The target is a SiaC family regulatory phosphoprotein domain-containing protein from Marivirga.

Target sequence: MFRMSGTHQRPTVVIDIEKGFFEISGSSIPENPMDVFTPIFDHLNRYMEDPCPVTELHFRLDYFNTSTSKLMLDMIHKMESIKEQNGKDVKIKWFYREADDDMMEIGEDFANLCRLPIEIIPYS

Starting minibinder sequence: RTIVRYYDADDRLLLVLLANYEVDEARLQQLYDDDGTDDVVWATVRDPDGNVRVALVTDNVVRFV

Predicted starting complex, target first:
Amino acid sequence: MFRMSGTHQRPTVVIDIEKGFFEISGSSIPENPMDVFTPIFDHLNRYMEDPCPVTELHFRLDYFNTSTSKLMLDMIHKMESIKEQNGKDVKIKWFYREADDDMMEIGEDFANLCRLPIEIIPYS
Amino acid sequence: RTIVRYYDADDRLLLVLLANYEVDEARLQQLYDDDGTDDVVWATVRDPDGNVRVALVTDNVVRFV
């Protein structure tokens, strides 16, 4: 299990390779985005060599900057290749706070950008 | 929050970006230079008040309509 504890600028990241679980949560406005994303992609690239039958990717962000947006799209594309190359199931979930209409719309935008469906889920 | 969306010639969404700052034409050009692709034909910028401005991309130059 890999865990990166979030700060004001960096998200909380949870990766459980044995369960095929990836979550990014909190706020992501890092000064150096690769400090956050290099470890994530290192784990993801290794995981893709022998993925679980079902892989889950969860986004639970309150805010994120431009560089995070591009890197999240890159993460989703790697998840899509798990399904395409290995035939393994991938579930992508976008969690938004019930009052945050902007974050809901952005989740719908990501769903339109991607080939895999993204489940858009409110929480309180 | 300001929301920027890029579209191709078929009006397909290519990228969504979030900014916690005002995005005028000069700032949109910077964002396009950093994040845009040759497929981008037009963009929208929705400011925190909900006002939407449309921009066209011609020869890698972004201009509000």

All structures and binding effects described here come from computed models of the complex, and none has been measured.

The first design mutates the binder's Asp35 to Tyr, replacing a helix residue that lies against the target's Lys70 and forms a salt bridge with it. The mutation is predicted to boost binding, and this design becomes the incumbent. Tyr35 rests on the target's Thr66, Ser67 and Lys70, so the broader surface covered by its ring probably outweighs the lost charge pair.

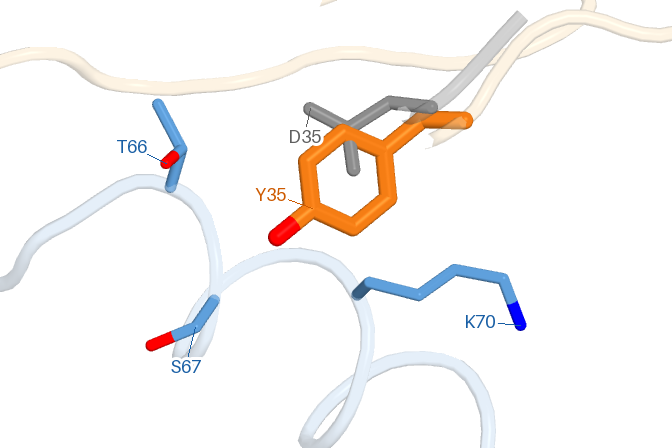
Asp35 to Tyr beside Thr66, Ser67 and Lys70, with the old side chain gray, the new one orange and the target's residues blue. Each close-up shows one of several predicted models, with close polar atoms joined by dashes; the text goes by what most predictions agree on, which may be fewer bonds.

Next comes Asn20 to Leu, in a binder loop where the asparagine only grazes the target's Tyr63. Computed binding holds about level, and the incumbent stays. Leucine settles against the target's Ile29 and Tyr63, but the added hydrophobic contact brings no evident gain.

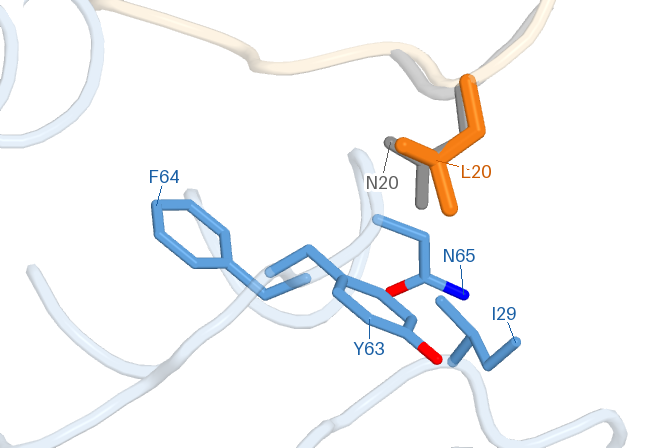
Asn20 to Leu near the target's Ile29, Tyr63, Phe64 and Asn65.

Arg5, on the binder's first strand, forms salt bridges with the target's Glu105 and Asp109. Mutating Arg5 to Asn is predicted to diminish binding sharply. The complex can no longer be modelled reliably, plausibly because a short, neutral amide cannot replace arginine's long reach and charged guanidinium tip.

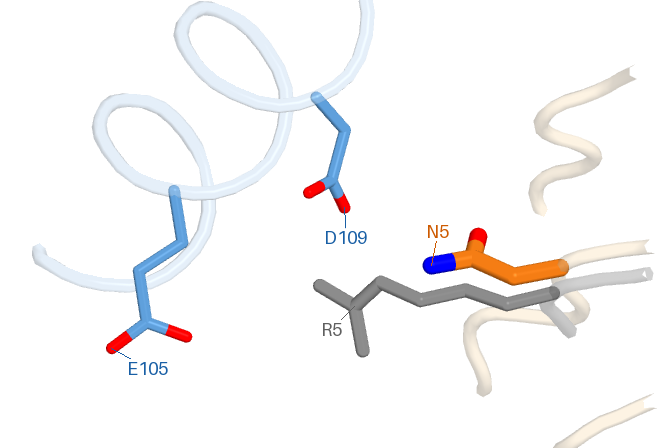
Arg5 to Asn beside the target's Glu105 and Asp109.

Val54 to Ile enlarges a residue on the binder's fourth strand that has no lasting contact with the target. Computed binding goes up, and the mutation is kept. Isoleucine also stays off the interface, so any benefit is presumably indirect, perhaps through fuller packing within the binder.

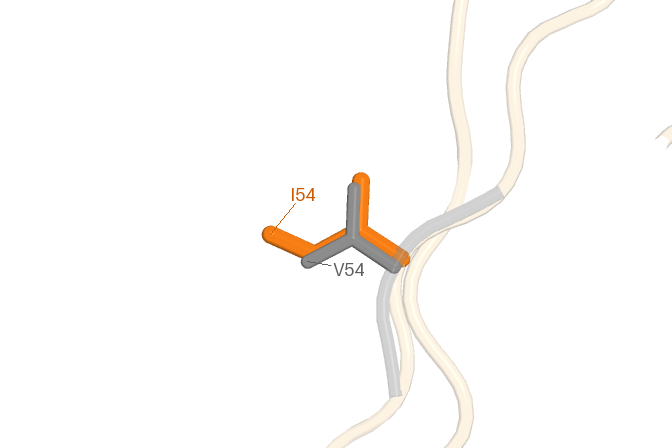
Val54 to Ile, with no target residue near enough to show.

Tyr6 to Phe removes a hydroxyl from a first-strand binder residue that does not engage the target. This is predicted to boost binding greatly, giving a new incumbent. Phe6 stays clear of the target too, while neighboring Arg5 loses its packing against the target's Asp109 but keeps its salt bridges. The contacts do not explain the gain, though a less polar ring may suit the binder's fold.

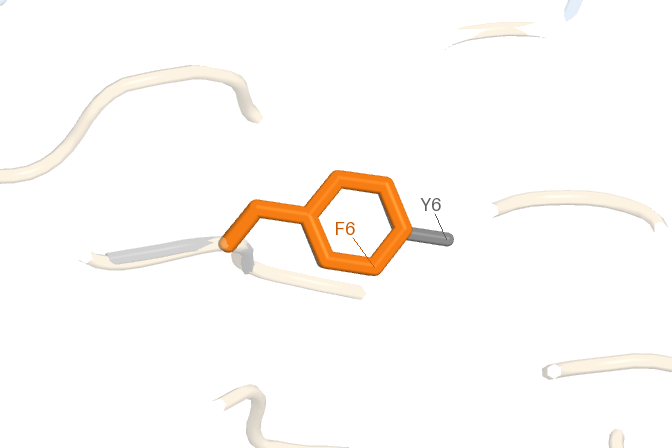
Tyr6 to Phe, with no target residue in range.

Asn20 to Leu returns on this incumbent, where the asparagine now lies against the target's Tyr63. Computed binding goes down steeply. Leucine touches the target's Ile29 instead, and the binder's Arg1, Val16 and Leu17 lose their packing on the target's Tyr63, Ile106 and Ser69, respectively. Since the same mutation was neutral earlier, its cost seems to depend on how the rest of the binder sits.

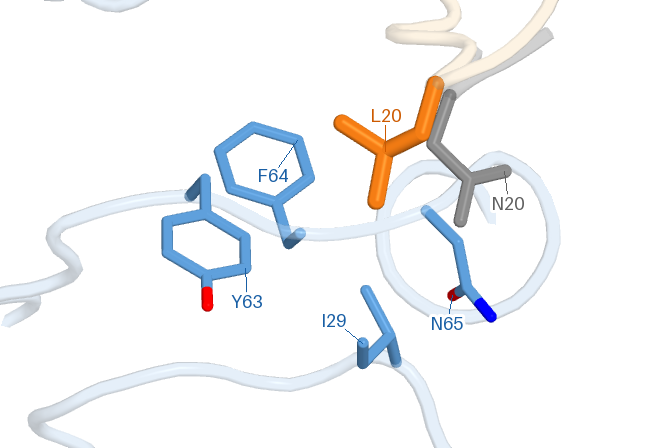
Asn20 to Leu among the target's Ile29, Tyr63, Phe64 and Asn65.

The binder's Arg1 hydrogen-bonds to the backbone of the target's Asp62, leans on Tyr63 and pairs with Asp100. With Arg1 to His, computed binding goes down by a wide margin. Histidine retains only the Tyr63 contact, and the binder's Val16 parts from the target's Ile106. Shorter and mostly uncharged, histidine is probably a poor match for this acidic loop region.

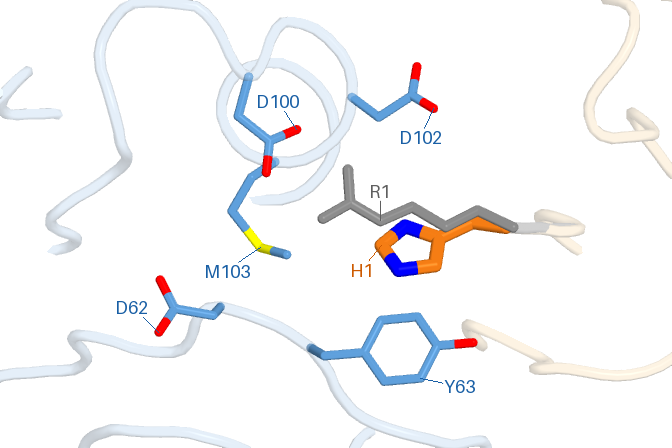
Arg1 to His near the target's Asp62, Tyr63 and Asp100.

Another design combines Asn20 to Leu, Leu56 to Glu and Thr58 to Arg. Asn20 rests on the target's Tyr63, while the other two, on the binder's fourth strand, have no persistent target contact. The combination is predicted to diminish binding. Glu56 and Arg58 remain off the interface, and Leu20 again trades Tyr63 for Ile29, with the same losses elsewhere. Leu20 is the likely cause, since on its own it produces a larger computed drop on this incumbent.

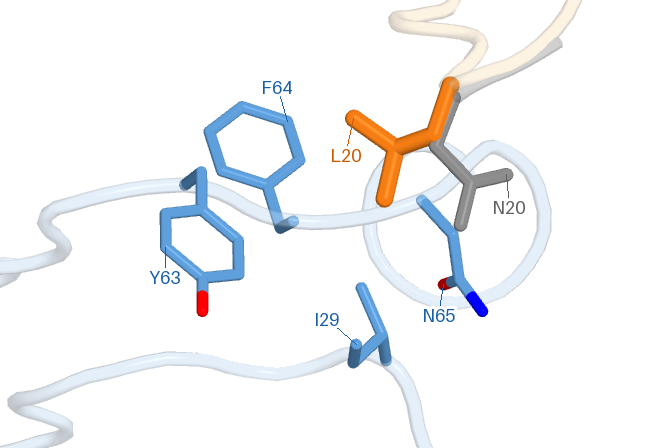
Asn20 to Leu, from the combined design, near the target's Ile29 and Tyr63.

Asp39 to Glu lengthens a binder loop residue that sits apart from the target. Predicted binding is essentially unchanged, so Asp39 stays. Glutamate keeps the charge and finds no target partner, which probably leaves the interface as it was.

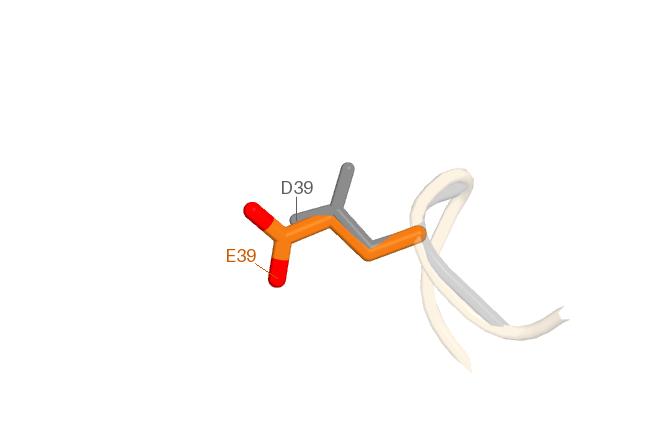
Asp39 to Glu, with no target residue close by.

Ile3 to Val trims a first-strand binder residue that nestles against the target's Ile106. The mutation is predicted to diminish binding severely. Valine scarcely reaches Ile106, and the binder's Leu17 loses touch with the target's Ser69. Removing even one carbon appears to loosen a close hydrophobic fit.

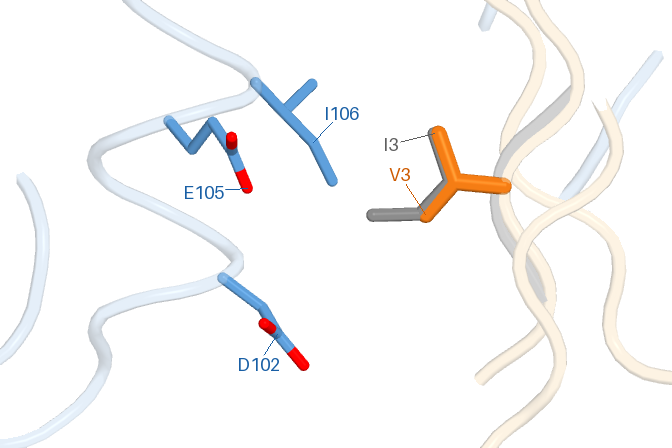
Ile3 to Val beside the target's Asp102, Glu105 and Ile106.

Asp59 to Gly strips the side chain from a binder loop position with no regular target contact. Computed binding hardly moves, and the incumbent stands. Glycine adds no contact, and the binder's Val16 slips off the target's Ile106, suggesting that this particular contact matters little by itself.

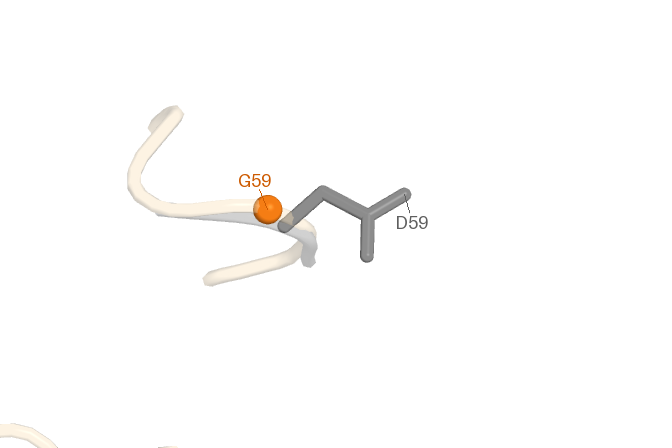
Asp59 to Gly, with no target residue near enough to draw.

Glu22 to Asp shortens another binder loop residue that does not engage the target. No real change in binding is predicted, and the mutation is set aside. Aspartate preserves the charge and likewise stays off the interface, so its length is probably unimportant.

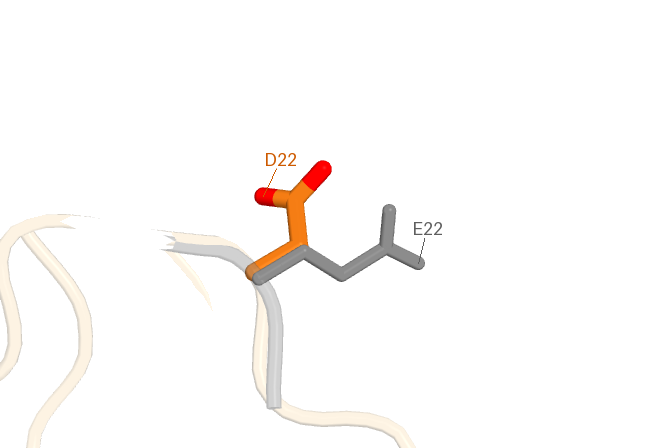
Glu22 to Asp, with no target residue in range.

Arg5 to Lys revisits the binder residue paired with the target's Glu105 and Asp109. Computed binding goes down heavily. Yet lysine keeps these salt bridges and packs against Asp109, while the binder's Val16 shifts from the target's Ile106 to Leu113. Charge alone seems insufficient, and arginine's flat guanidinium may hydrogen-bond to the acids with better geometry.

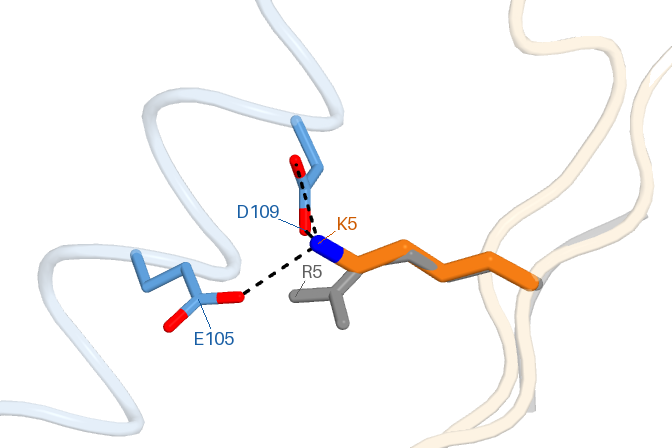
Arg5 to Lys beside the target's Glu105 and Asp109.

Leu15 to Val, Val16 to Phe and Leu18 to Thr together rework the binder's second strand. Leu15 brushes the target's Lys70, Leu73 and Leu113, and Val16 lies on Ile106, Asp109 and Phe110. Leu18 sits against the target's Tyr63, Phe64 and Ile106, with backbone hydrogen bonds to Thr66 and Ser69. The set is predicted to diminish binding drastically. No dependable bound arrangement emerges. Phenylalanine may crowd the site and threonine may leave hydrophobic surface uncovered, but the effects cannot be separated.

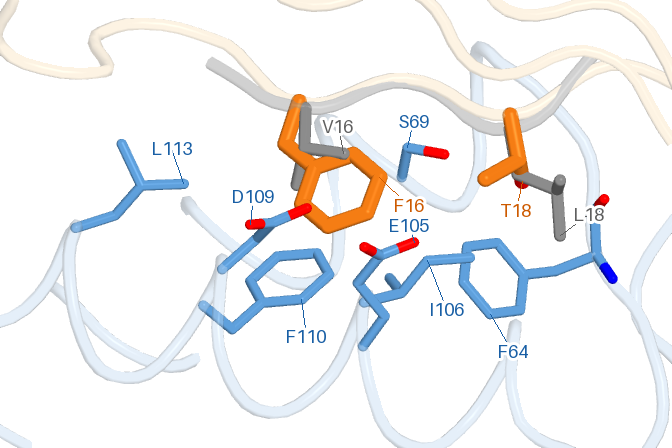
Leu18 to Thr and Val16 to Phe, overlaid on the incumbent's pose, near the target's Phe64, Ser69, Ile106, Asp109 and Phe110.

Pro48 to Ala, Asn60 to Gly and Val65 to Gln alter binder loop positions, none in sustained contact with the target. Computed binding goes up, and all three pass into the incumbent. The new residues stay off the interface as well. The contacts offer no explanation, and no single mutation can be credited.

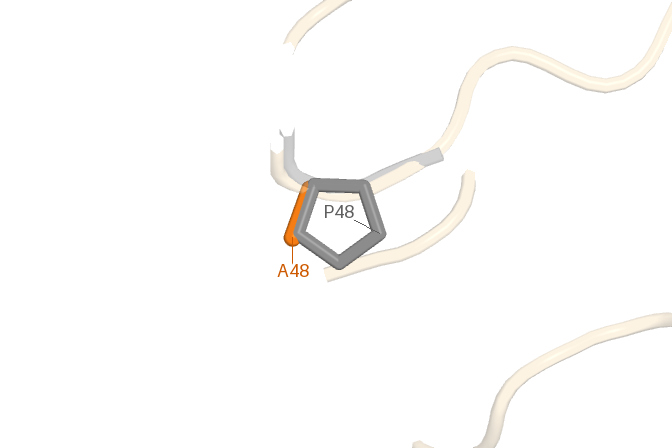
Pro48 to Ala, with no target residue close enough to show.

Leu13 to Ile changes the branching of a binder loop residue that rests on the target's Asp109 and Leu113. A large fall in computed binding follows. Isoleucine keeps those partners and adds the target's Asn112, but the binder's Leu17 comes away from the target's Ser69. Leucine's shape may be what lets the adjoining strand seat properly.

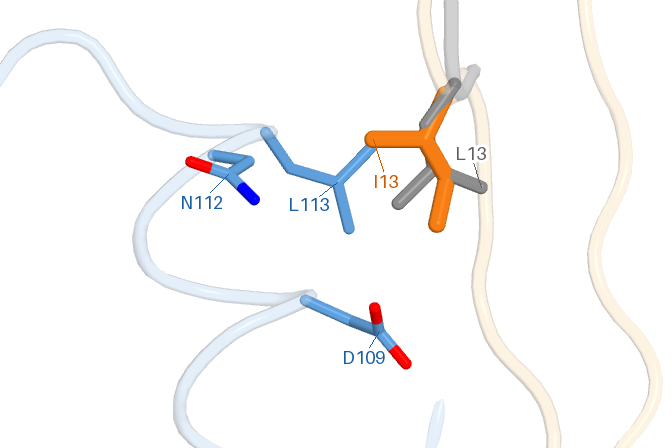
Leu13 to Ile beside the target's Asp109, Asn112 and Leu113.

Arg5 to Lys now joins Leu13 to Gln and Ala19 to Met. In the incumbent, Arg5 pairs with the target's Glu105 and Asp109, Leu13 lies on Asp109 and Leu113, and Ala19 skims Tyr63 and Thr66. Together the mutations are predicted to diminish binding greatly. The binder's placement becomes uncertain. Lys5 was already costly alone in the models, and polar glutamine probably suits Leu113 poorly, but the separate roles of Gln13 and Met19 are unknown.

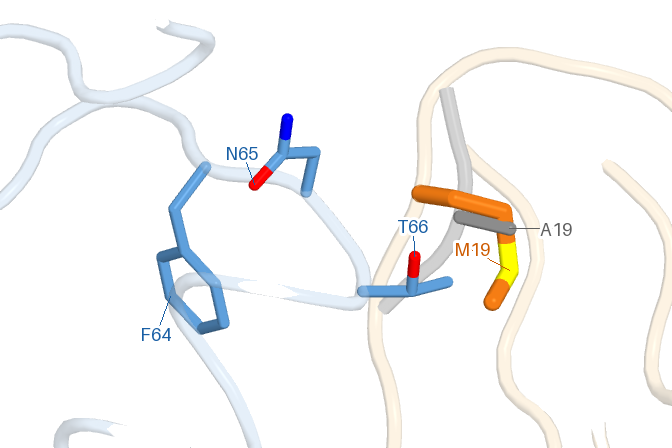
Ala19 to Met, overlaid on the incumbent's pose, near the target's Phe64, Asn65 and Thr66.

Val16 to Ile adds a carbon to the second-strand binder residue touching the target's Asp109 and Phe110. Computed binding goes down substantially. Isoleucine also reaches the target's Ile106 and Leu113, while the binder's Ile3 loses contact with the target's Asp102. The extra bulk may push neighboring residues out of place despite making more contact itself.

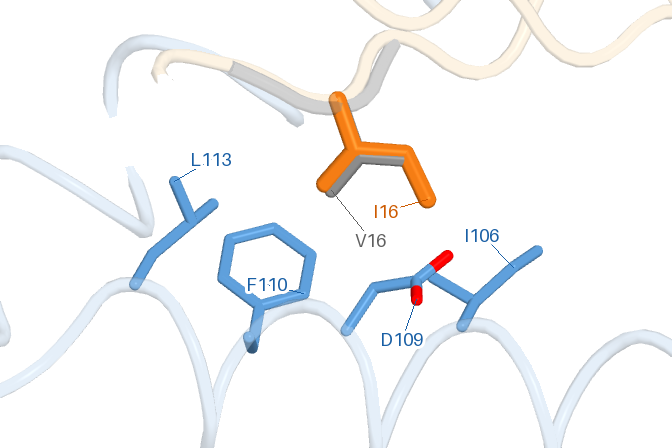
Val16 to Ile among the target's Ile106, Asp109, Phe110 and Leu113.

The best design overall carries Tyr6 to Phe, Asp35 to Tyr, Pro48 to Ala, Val54 to Ile, Asn60 to Gly and Val65 to Gln. Its interface is modelled with confidence, and it is predicted to bind far better than the starting design.

Final sequence: RTIVRFYDADDRLLLVLLANYEVDEARLQQLYDDYGTDDVVWATVRDADGNVRIALVTDGVVRFQ

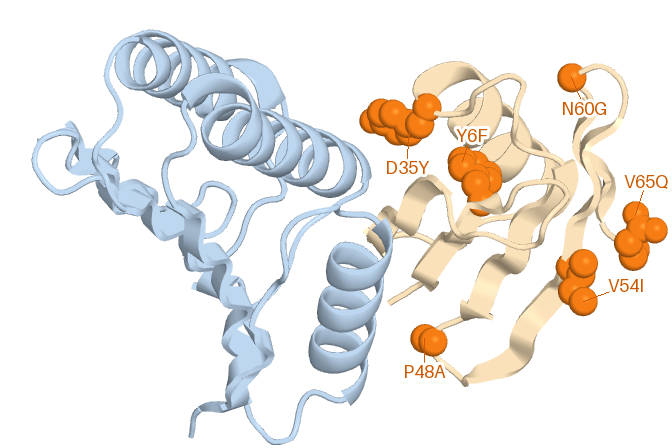
The whole final complex, with the target pale blue, the binder pale orange and side chains that differ from the start as orange spheres.

Against this target, the predictions favor arginines facing its acidic residues: the binder's Arg1 at Asp100 and the Asp62 backbone, and Arg5 at Glu105 and Asp109. The binder's Arg46 also pairs with the target's Asp102 and Glu105, though it was never varied.

They also favor closely fitted hydrophobic side chains, with the binder's Ile3 on the target's Ile106, Leu13 on Leu113, Val16 on Phe110, and Leu18 on Phe64 and Ile106. Backbone hydrogen bonds link Leu18 to the target's Thr66 and Ser69. Asparagine at binder position 20 suits the target's Tyr63, and tyrosine at position 35 covers Thr66 and Lys70 to better computed effect than aspartate.

The models argue against replacing Arg1 or Arg5, even with lysine at position 5, and against shrinking Ile3, rebranching Leu13, enlarging Val16 or putting leucine at position 20. Apart from Tyr35, the predicted gains come from binder positions off the interface, such as Phe6 and Ile54, making such sites the more promising place for further mutations.